# Reading a minibinder's interface with a DUF3870 protein

The surface this binder covers has two parts: a strand running into a long loop, and a helical face where charged side chains lie beside nonpolar ones. It belongs to our target, a DUF3870 domain-containing protein from Sporomusaceae.

Target sequence, possibly one domain of the protein: MFGPNTICIVGDAKSPQNDAVTHQYGRFSICFVVDKDSGNIITCSSTFAISLTNDFITTIFSNKSLTTDGEIIRVEVENRYFGASQKAIIVAFKDAQKKYNSIKKGIHVQVTE

Starting minibinder, 92 residues: GREELMDMMKEILRRELEEEGMLEAYKNAEKVVEENRNDDVSDAEIIQDVQDQLEYVAQYLKGGPEFSRRYLKVVRKAKREILREFRRRQRQ

The predicted pose of the binder on its target:
């Protein structure tokens, strides 16, 4: 399905990792399948349990650029996704953007948590 | 430069959170600012990215829903002050 010039970048939205301030721990993640060279998003899937929700956010992200379309994506999420995880989607996307930019520069990307 | 932006955001967040008795929560806010350094995006985008993360983590902070509501008010006020200072420096 996905060719050899694609990579999967997982963006995370995580609770604070400090027991002194954190009531509960949580994580929301989106896997983005992107063209390695251009940063074009081919598709994505998240930790949402509901298939319809994943299909909807895939519509927002598909054929957008991880590098140049951040503001367009933010506006679409804010205007079209009315659920409790709206911020989580945006935060996870921005995390993936940072990871992609690091990969392009040859900088180590943390894959453990 | 960018370091000045990062320092300005931390200073304003610290002040606003301390004023409301939330200095322990500032430890997370400081980390959020540091973790959202991104040389590939604009200063305005970094300000928004920090805000998104601060608002996202509010639900996980100790103190229950009333604390989370107060915290959100404080970080939203801090964003307004950050934007005011950012715009002031742009005109210089």
């Amino acid at each position: 399905m996905f060719g050899p010039n694609t990579i999967c970048i997982v963006g995370d939205a995580k609770s604070p990792q400090n027991d002194a301030v954190t009531h509960q721990y949580g994580r929301f993640s989106i896997c983005f399948v992107v063209d390695k060279d251009s940063g074009n998003i081919i598709t994505c899937s998240s930790t949402f349990a509901i298939s319809l929700t994943n299909d909807f956010i895939t519509t927002i992200f598909s054929n957008k650029s991880l590098t140049t379309d951040g503001e367009i994506i933010r506006v679409e999420v804010e205007n079209r996704y009315f659920g409790a995880s709206q911020k989580a989607i945006i935060v996870a996307f921005k995390d993936a953007q940072k990871k992609y930019n690091s990969i392009k520069k040859g900088i180590h990307v943390q894959v453990t948590e | 430069g960018r370091e000045e932006l990062m320092d300005m955001m931390k200073e304003i967040l610290r002040r606003e959170l301390e004023e409301e008795g939330m200095l322990e929560a500032y430890k997370n806010a400081e980390k959020v600012v540091e973790e959202n350094r991104n040389d590939d995006v604009s200063d305005a985008e970094i300000i928004q990215d920090v805000q998104d993360q601060l608002e996202y983590v509010a639900q996980y902070l100790k103190g229950g829903p009333e604390f989370s509501r107060r915290y959100l008010k404080v970080v939203r006020k801090a964003k307004r002050e950050i934007l005011r200072e950012f715009r002031r420096r742009q005109r210089q």

Each mutant is made from the best design so far, the incumbent, and compared with it. Structures and binding effects alike are computed, not measured, and may be mistaken.

## p.Glu45Trp

Binder Glu45, in helix 3, forms a salt bridge with target Lys94. Is the p.Glu45Trp mutant worse at binding than the incumbent?

Prediction: Yes, far worse. The binder can no longer be placed reliably on the target. Trading a charge partner for a bulky neutral ring is the likely cause.

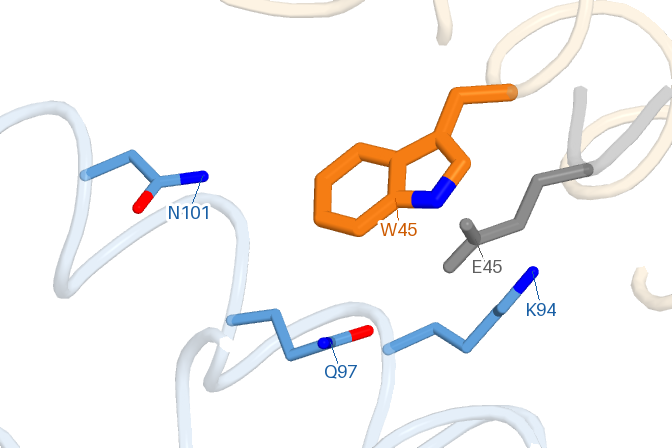
The p.Glu45Trp site, with the old side chain gray, the new one orange, and target Lys94, Gln97 and Asn101 blue. Dashes in these pictures mark polar contacts in a single prediction; the text follows the consensus of the predictions, so the two can differ.

## p.Tyr56Gln

Binder Tyr56, in helix 3, hydrogen-bonds to the backbone of target Ala13 and nestles among Ala13, Lys14, Lys87, Ala88 and Val91. Quick check on p.Tyr56Gln: gain, loss, or wash?

Prediction: A large loss. No dependable binding arrangement emerges, suggesting that the starting design relies on the ring to fill this hollow.

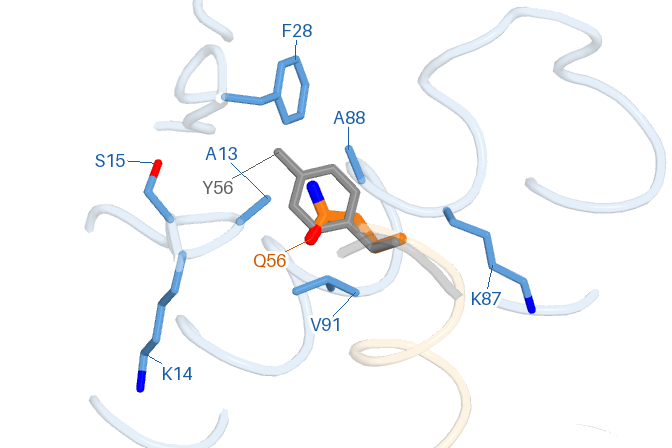
The p.Tyr56Gln site among target Ala13, Lys14, Lys87, Ala88 and Val91.

## p.Val41Leu

Binder Val41, in the loop before helix 3, just grazes target Gln97. Would the binder bind better or worse after p.Val41Leu?

Prediction: Worse, apparently. Its placement becomes uncertain, which so faint a contact does not explain.

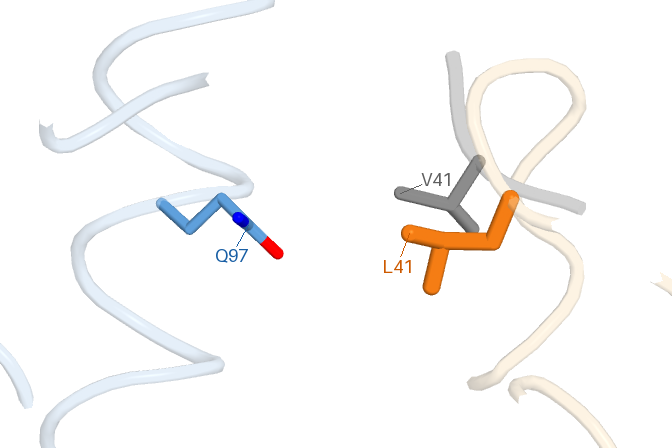
The p.Val41Leu site beside target Gln97.

## p.Leu61Gly

Binder Leu61, in the loop after helix 3, rests against target Val21. Is the p.Leu61Gly mutant worse at binding than the incumbent?

Prediction: Yes, worse. Glycine only brushes target His23, and binder Lys62 loses contact with target Ala20. A new hydrogen bond from binder Gln59 to the backbone of target Ala84 seemingly cannot repay the lost nonpolar packing.

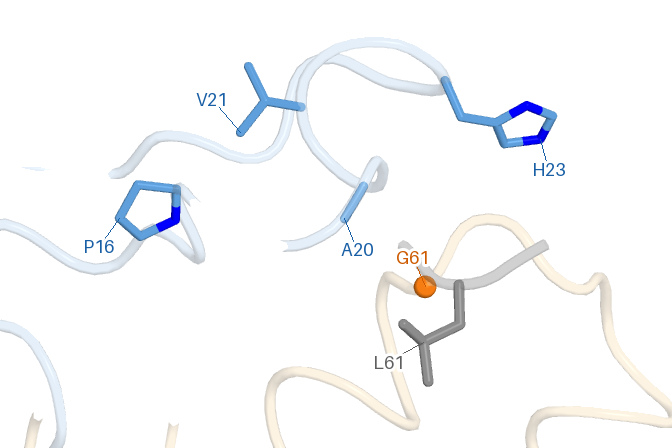
The p.Leu61Gly site with target Pro16, Ala20, Val21 and His23.

## p.Val41Lys

We return to the binder's loop residue Val41, at the edge of target Gln97. Is p.Val41Lys a gain, a loss, or a wash?

Prediction: A large loss. The model settles on no trustworthy complex. Since leucine also hurts, the loop may need compact, beta-branched valine to hold its shape. The starting design remains the incumbent.

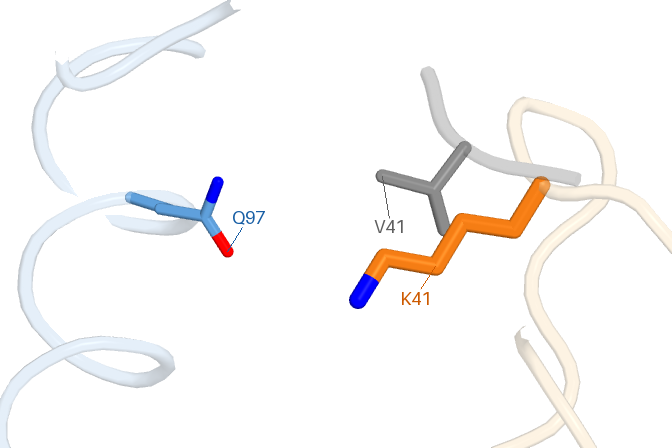
The p.Val41Lys site beside target Gln97.

## p.Val57Gln

Binder Val57, in helix 3, leans on target Pro16. Would binding be better or worse after p.Val57Gln?

Prediction: Better. Glutamine keeps that contact, adds target Ser15 and hydrogen-bonds to the backbone of target Lys14. Elsewhere, binder Tyr60 gains target Tyr25, while binder Asp52 leaves target Ile90. The amide probably helps by satisfying a backbone group, which valine cannot do. This mutant becomes the incumbent.

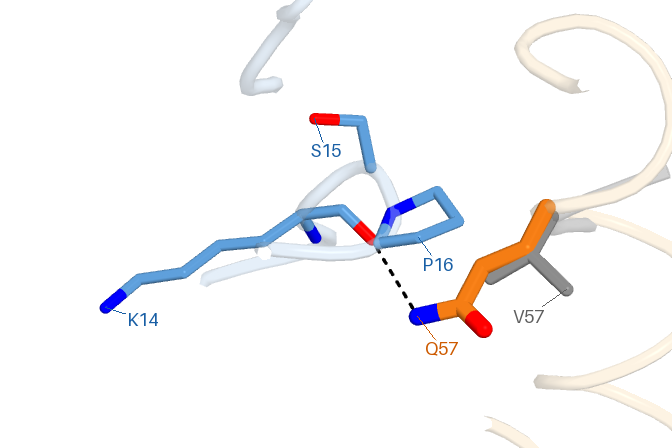
The p.Val57Gln site with target Lys14, Ser15 and Pro16.

## p.Gln48Arg

Binder Gln48, in helix 3, now makes only glancing contact with target Arg74. Is the p.Gln48Arg mutant worse at binding than the incumbent?

Prediction: No, they're comparable. Arginine forms a salt bridge with target Glu71 but lies against positive Arg74, and binder Asp49 ends up near like-charged Glu71. Attraction and repulsion may cancel, and Gln48 stays.

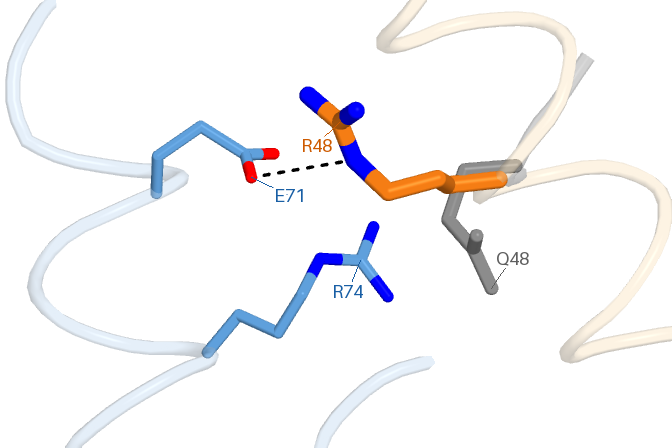
The p.Gln48Arg site with target Glu71 and Arg74.

## p.Arg37Met

Binder Arg37, in the loop after helix 2, scarcely reaches target Lys98. Quick check on p.Arg37Met: gain, loss, or wash?

Prediction: A wash. Methionine finds no lasting partner on the target, but there seems little to lose here. Arg37 stays.

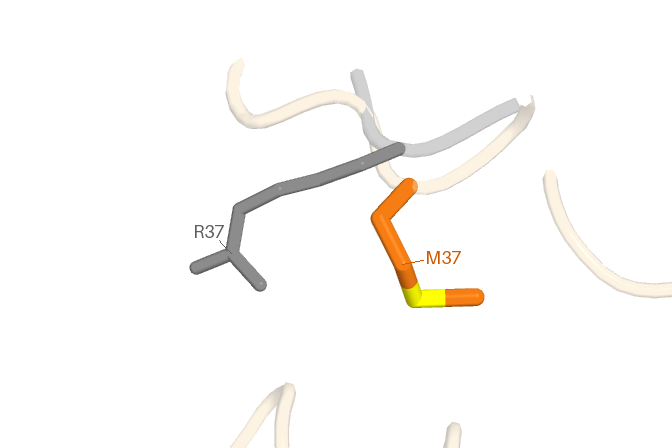
The p.Arg37Met site, with no target residue near enough to draw.

## p.Tyr56Phe

In the incumbent, Tyr56 touches target Ala13, Lys14 and Ala88 and hydrogen-bonds to the Ala13 backbone. Would the binder bind better or worse after p.Tyr56Phe?

Prediction: Better. The hydrogen bond disappears while the ring keeps its neighbors. A buried hydroxyl must shed water, and perhaps this bond does not cover that cost. Phe56 is carried forward alongside Gln57.

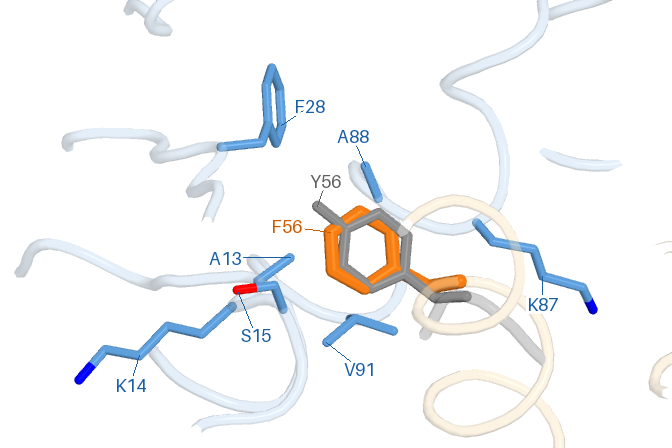
The p.Tyr56Phe site among target Ala13, Lys14, Phe28 and Ala88.

## p.Phe56Trp

Binder Phe56 now sits against target Ala13, Lys14 and Ala88. Is the p.Phe56Trp mutant worse at binding than the incumbent?

Prediction: No, they're comparable. Tryptophan keeps the alanines but loses Lys14. Binder Glu45 meets target Glu71, while binder Arg37 loses a backbone hydrogen bond to target Lys98 and binder Asp52 its packing against target Lys87. Extra bulk appears to buy nothing, so Phe56 stays.

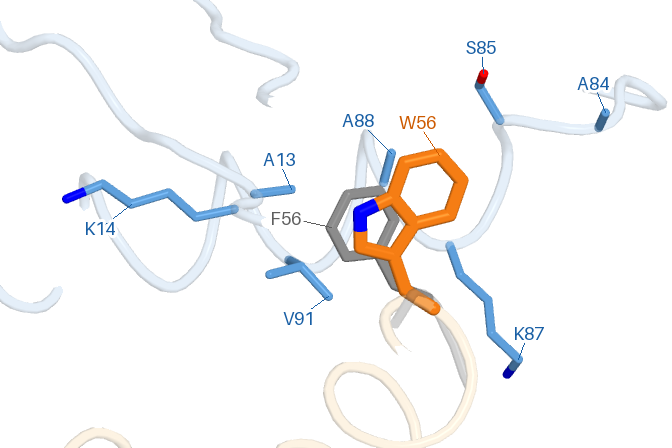
The p.Phe56Trp site among target Ala13, Lys14, Lys87 and Ala88.

## p.Glu35Asp

Binder Glu35, in helix 2, hydrogen-bonds through its backbone to target Lys98. What about p.Glu35Asp: gain, loss, or wash?

Prediction: A wash. Aspartate keeps the bond, presumably because a backbone contact depends little on side-chain length. The edit is set aside.

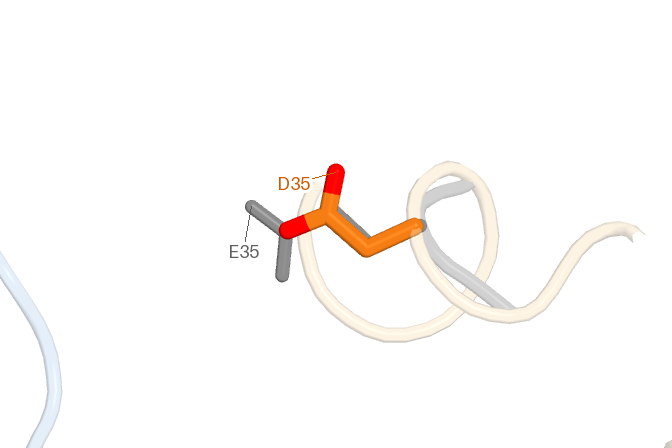
The p.Glu35Asp site, with no target residue within drawing range.

## p.Asp52Glu

Binder Asp52, in helix 3, lies against target Lys87 and forms a salt bridge with it, close to the target's negative Glu78. Would binding be better or worse after p.Asp52Glu?

Prediction: Far worse, apparently. Glutamate bridges to target Arg74 and Lys87 and touches Ile90, still near Glu78. Packing against Lys87 goes, as does the backbone bond from binder Arg37 to target Lys98. These contacts do not readily explain so large a drop; perhaps the longer side chain fits the charged cluster poorly. Asp52 stays.

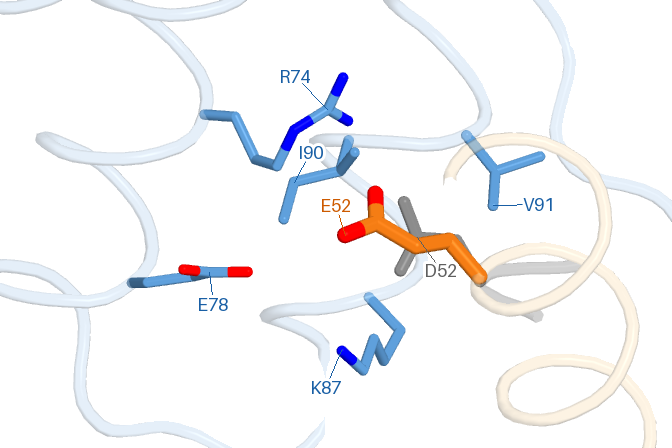
The p.Asp52Glu site with target Arg74, Glu78, Lys87 and Ile90.

## p.Tyr60Phe

Binder Tyr60, in helix 3, covers target Ser15, Pro16, Tyr25 and Gly26 and hydrogen-bonds, backbone to backbone, with target His23. Is the p.Tyr60Phe mutant worse at binding than the incumbent?

Prediction: No, they're comparable. All these contacts survive, so the hydroxyl looks dispensable. The incumbent keeps Tyr60.

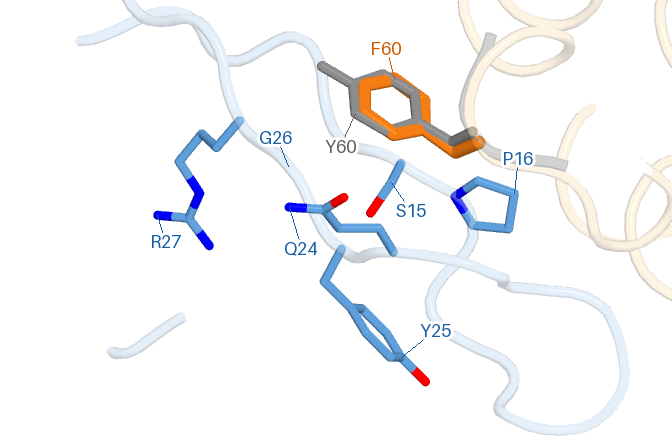
The p.Tyr60Phe site with target Ser15, Pro16, Tyr25 and Gly26.

## p.Gln53Ser

Binder Gln53, in helix 3, presses against target Val91. Quick check on p.Gln53Ser: gain, loss, or wash?

Prediction: A gain. Serine only skims Val91, and binder Glu45 comes to rest against target Glu71. The contacts offer no clear reason, though a smaller residue may let the helix seat more comfortably. Ser53 joins Phe56 and Gln57 in the incumbent.

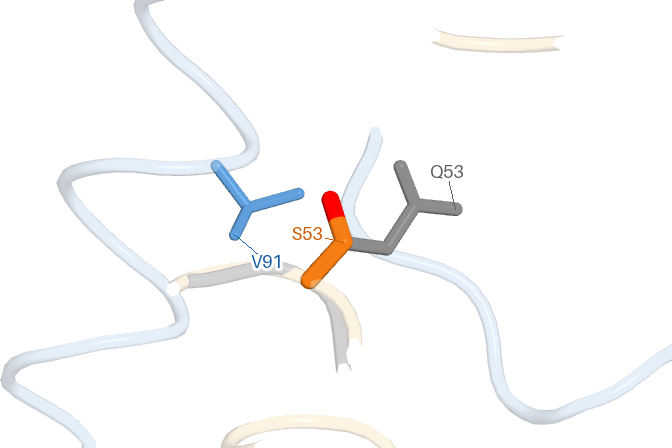
The p.Gln53Ser site beside target Val91.

## p.Phe56Gln

Binder Phe56 still contacts target Ala13, Lys14 and Ala88. Would the binder bind better or worse after p.Phe56Gln?

Prediction: Neither, it should be similar. Glutamine touches target Ala13, Lys87, Ala88 and Val91, while binder Glu45 and Tyr60 lose their packing with target Glu71 and Tyr25, respectively. Recall the large predicted cost of this same residue in the starting design. Binder Gln57 and Ser53 may now steady the interface enough to tolerate it, though we cannot separate their roles. Phe56 stays.

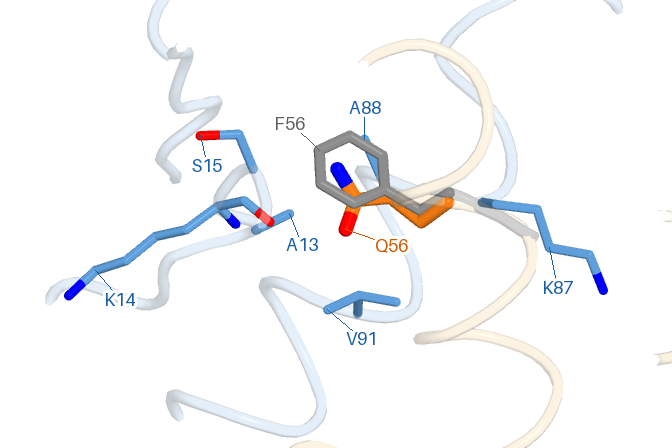
The p.Phe56Gln site among target Ala13, Lys87, Ala88 and Val91.

## p.Arg37Phe

In this incumbent, the backbone of loop residue Arg37 hydrogen-bonds to target Lys98. Is the p.Arg37Phe mutant worse at binding?

Prediction: No, they're comparable. Phenylalanine has no persistent target contact, binder Glu45 stops touching target Glu71, and binder Asp52 moves away from target Glu78. The lost hydrogen bond seems to matter little. The edit is not kept.

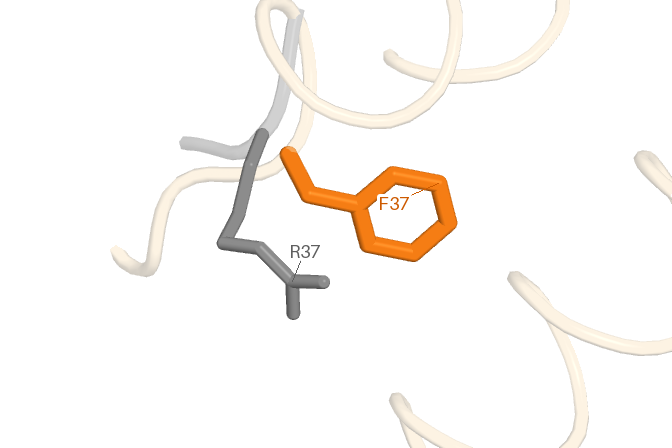
The p.Arg37Phe site, with no target residue close enough to show.

## p.Arg37Trp

Again we start from binder Arg37 and its backbone bond to target Lys98. Is p.Arg37Trp a gain, a loss, or a wash?

Prediction: A wash. Tryptophan preserves the bond yet does no better than arginine. With methionine and phenylalanine also tolerated, this side chain probably contributes little. Arg37 stays.

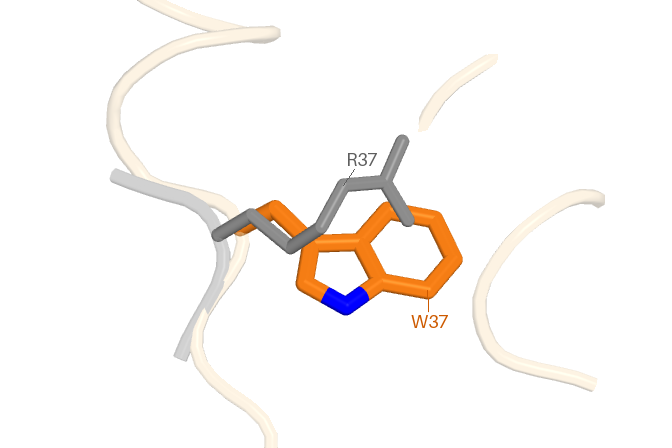
The p.Arg37Trp site, with no target residue near enough to appear.

## What this target wants from a binder

The best design overall is p.Gln53Ser + p.Tyr56Phe + p.Val57Gln. It is predicted to bind far better than the start, and its interface is modelled with confidence.

Final sequence: GREELMDMMKEILRRELEEEGMLEAYKNAEKVVEENRNDDVSDAEIIQDVQDSLEFQAQYLKGGPEFSRRYLKVVRKAKREILREFRRRQRQ

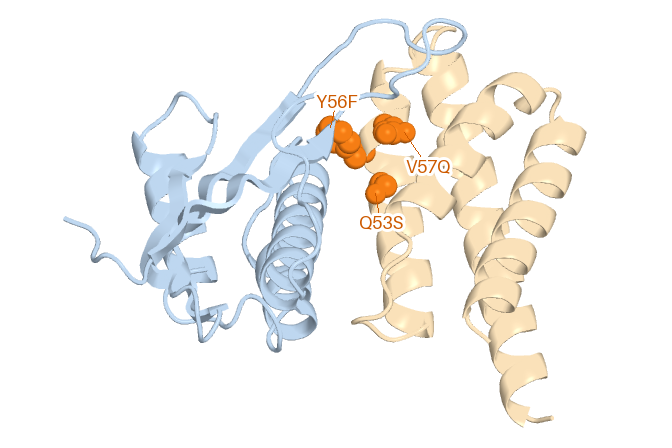
The final complex, with the target pale blue, the binder pale orange and the side chains changed from the start as orange spheres.

Binder helix 3 and its flanking loops carry most of the interface. Against the target's helical face, the predictions favor acidic side chains: binder Glu45, Asp49 and Asp52 among target Arg74, Lys87 and Lys94, although Asp49 is never varied. Length appears to matter as well as charge, with aspartate preferred at binder position 52.

Along the target's strand and loop, they favor a glutamine at binder position 57 that reaches the target backbone, and nonpolar leucine at 61 against target Val21. At binder position 56, phenylalanine is preferred to tyrosine and matched by tryptophan, while glutamine is tolerated in the design carrying Ser53 and Gln57. Either ring tried serves at binder position 60, and small serine suits 53, facing target Val91.

The edits at binder positions 35, 37 and 48 make little predicted difference. What the predictions advise against is tryptophan at binder position 45, a longer acid at 52, glycine at 61, glutamine at 56 in the otherwise unedited design, and leucine or lysine in place of Val41, however lightly it touches the target.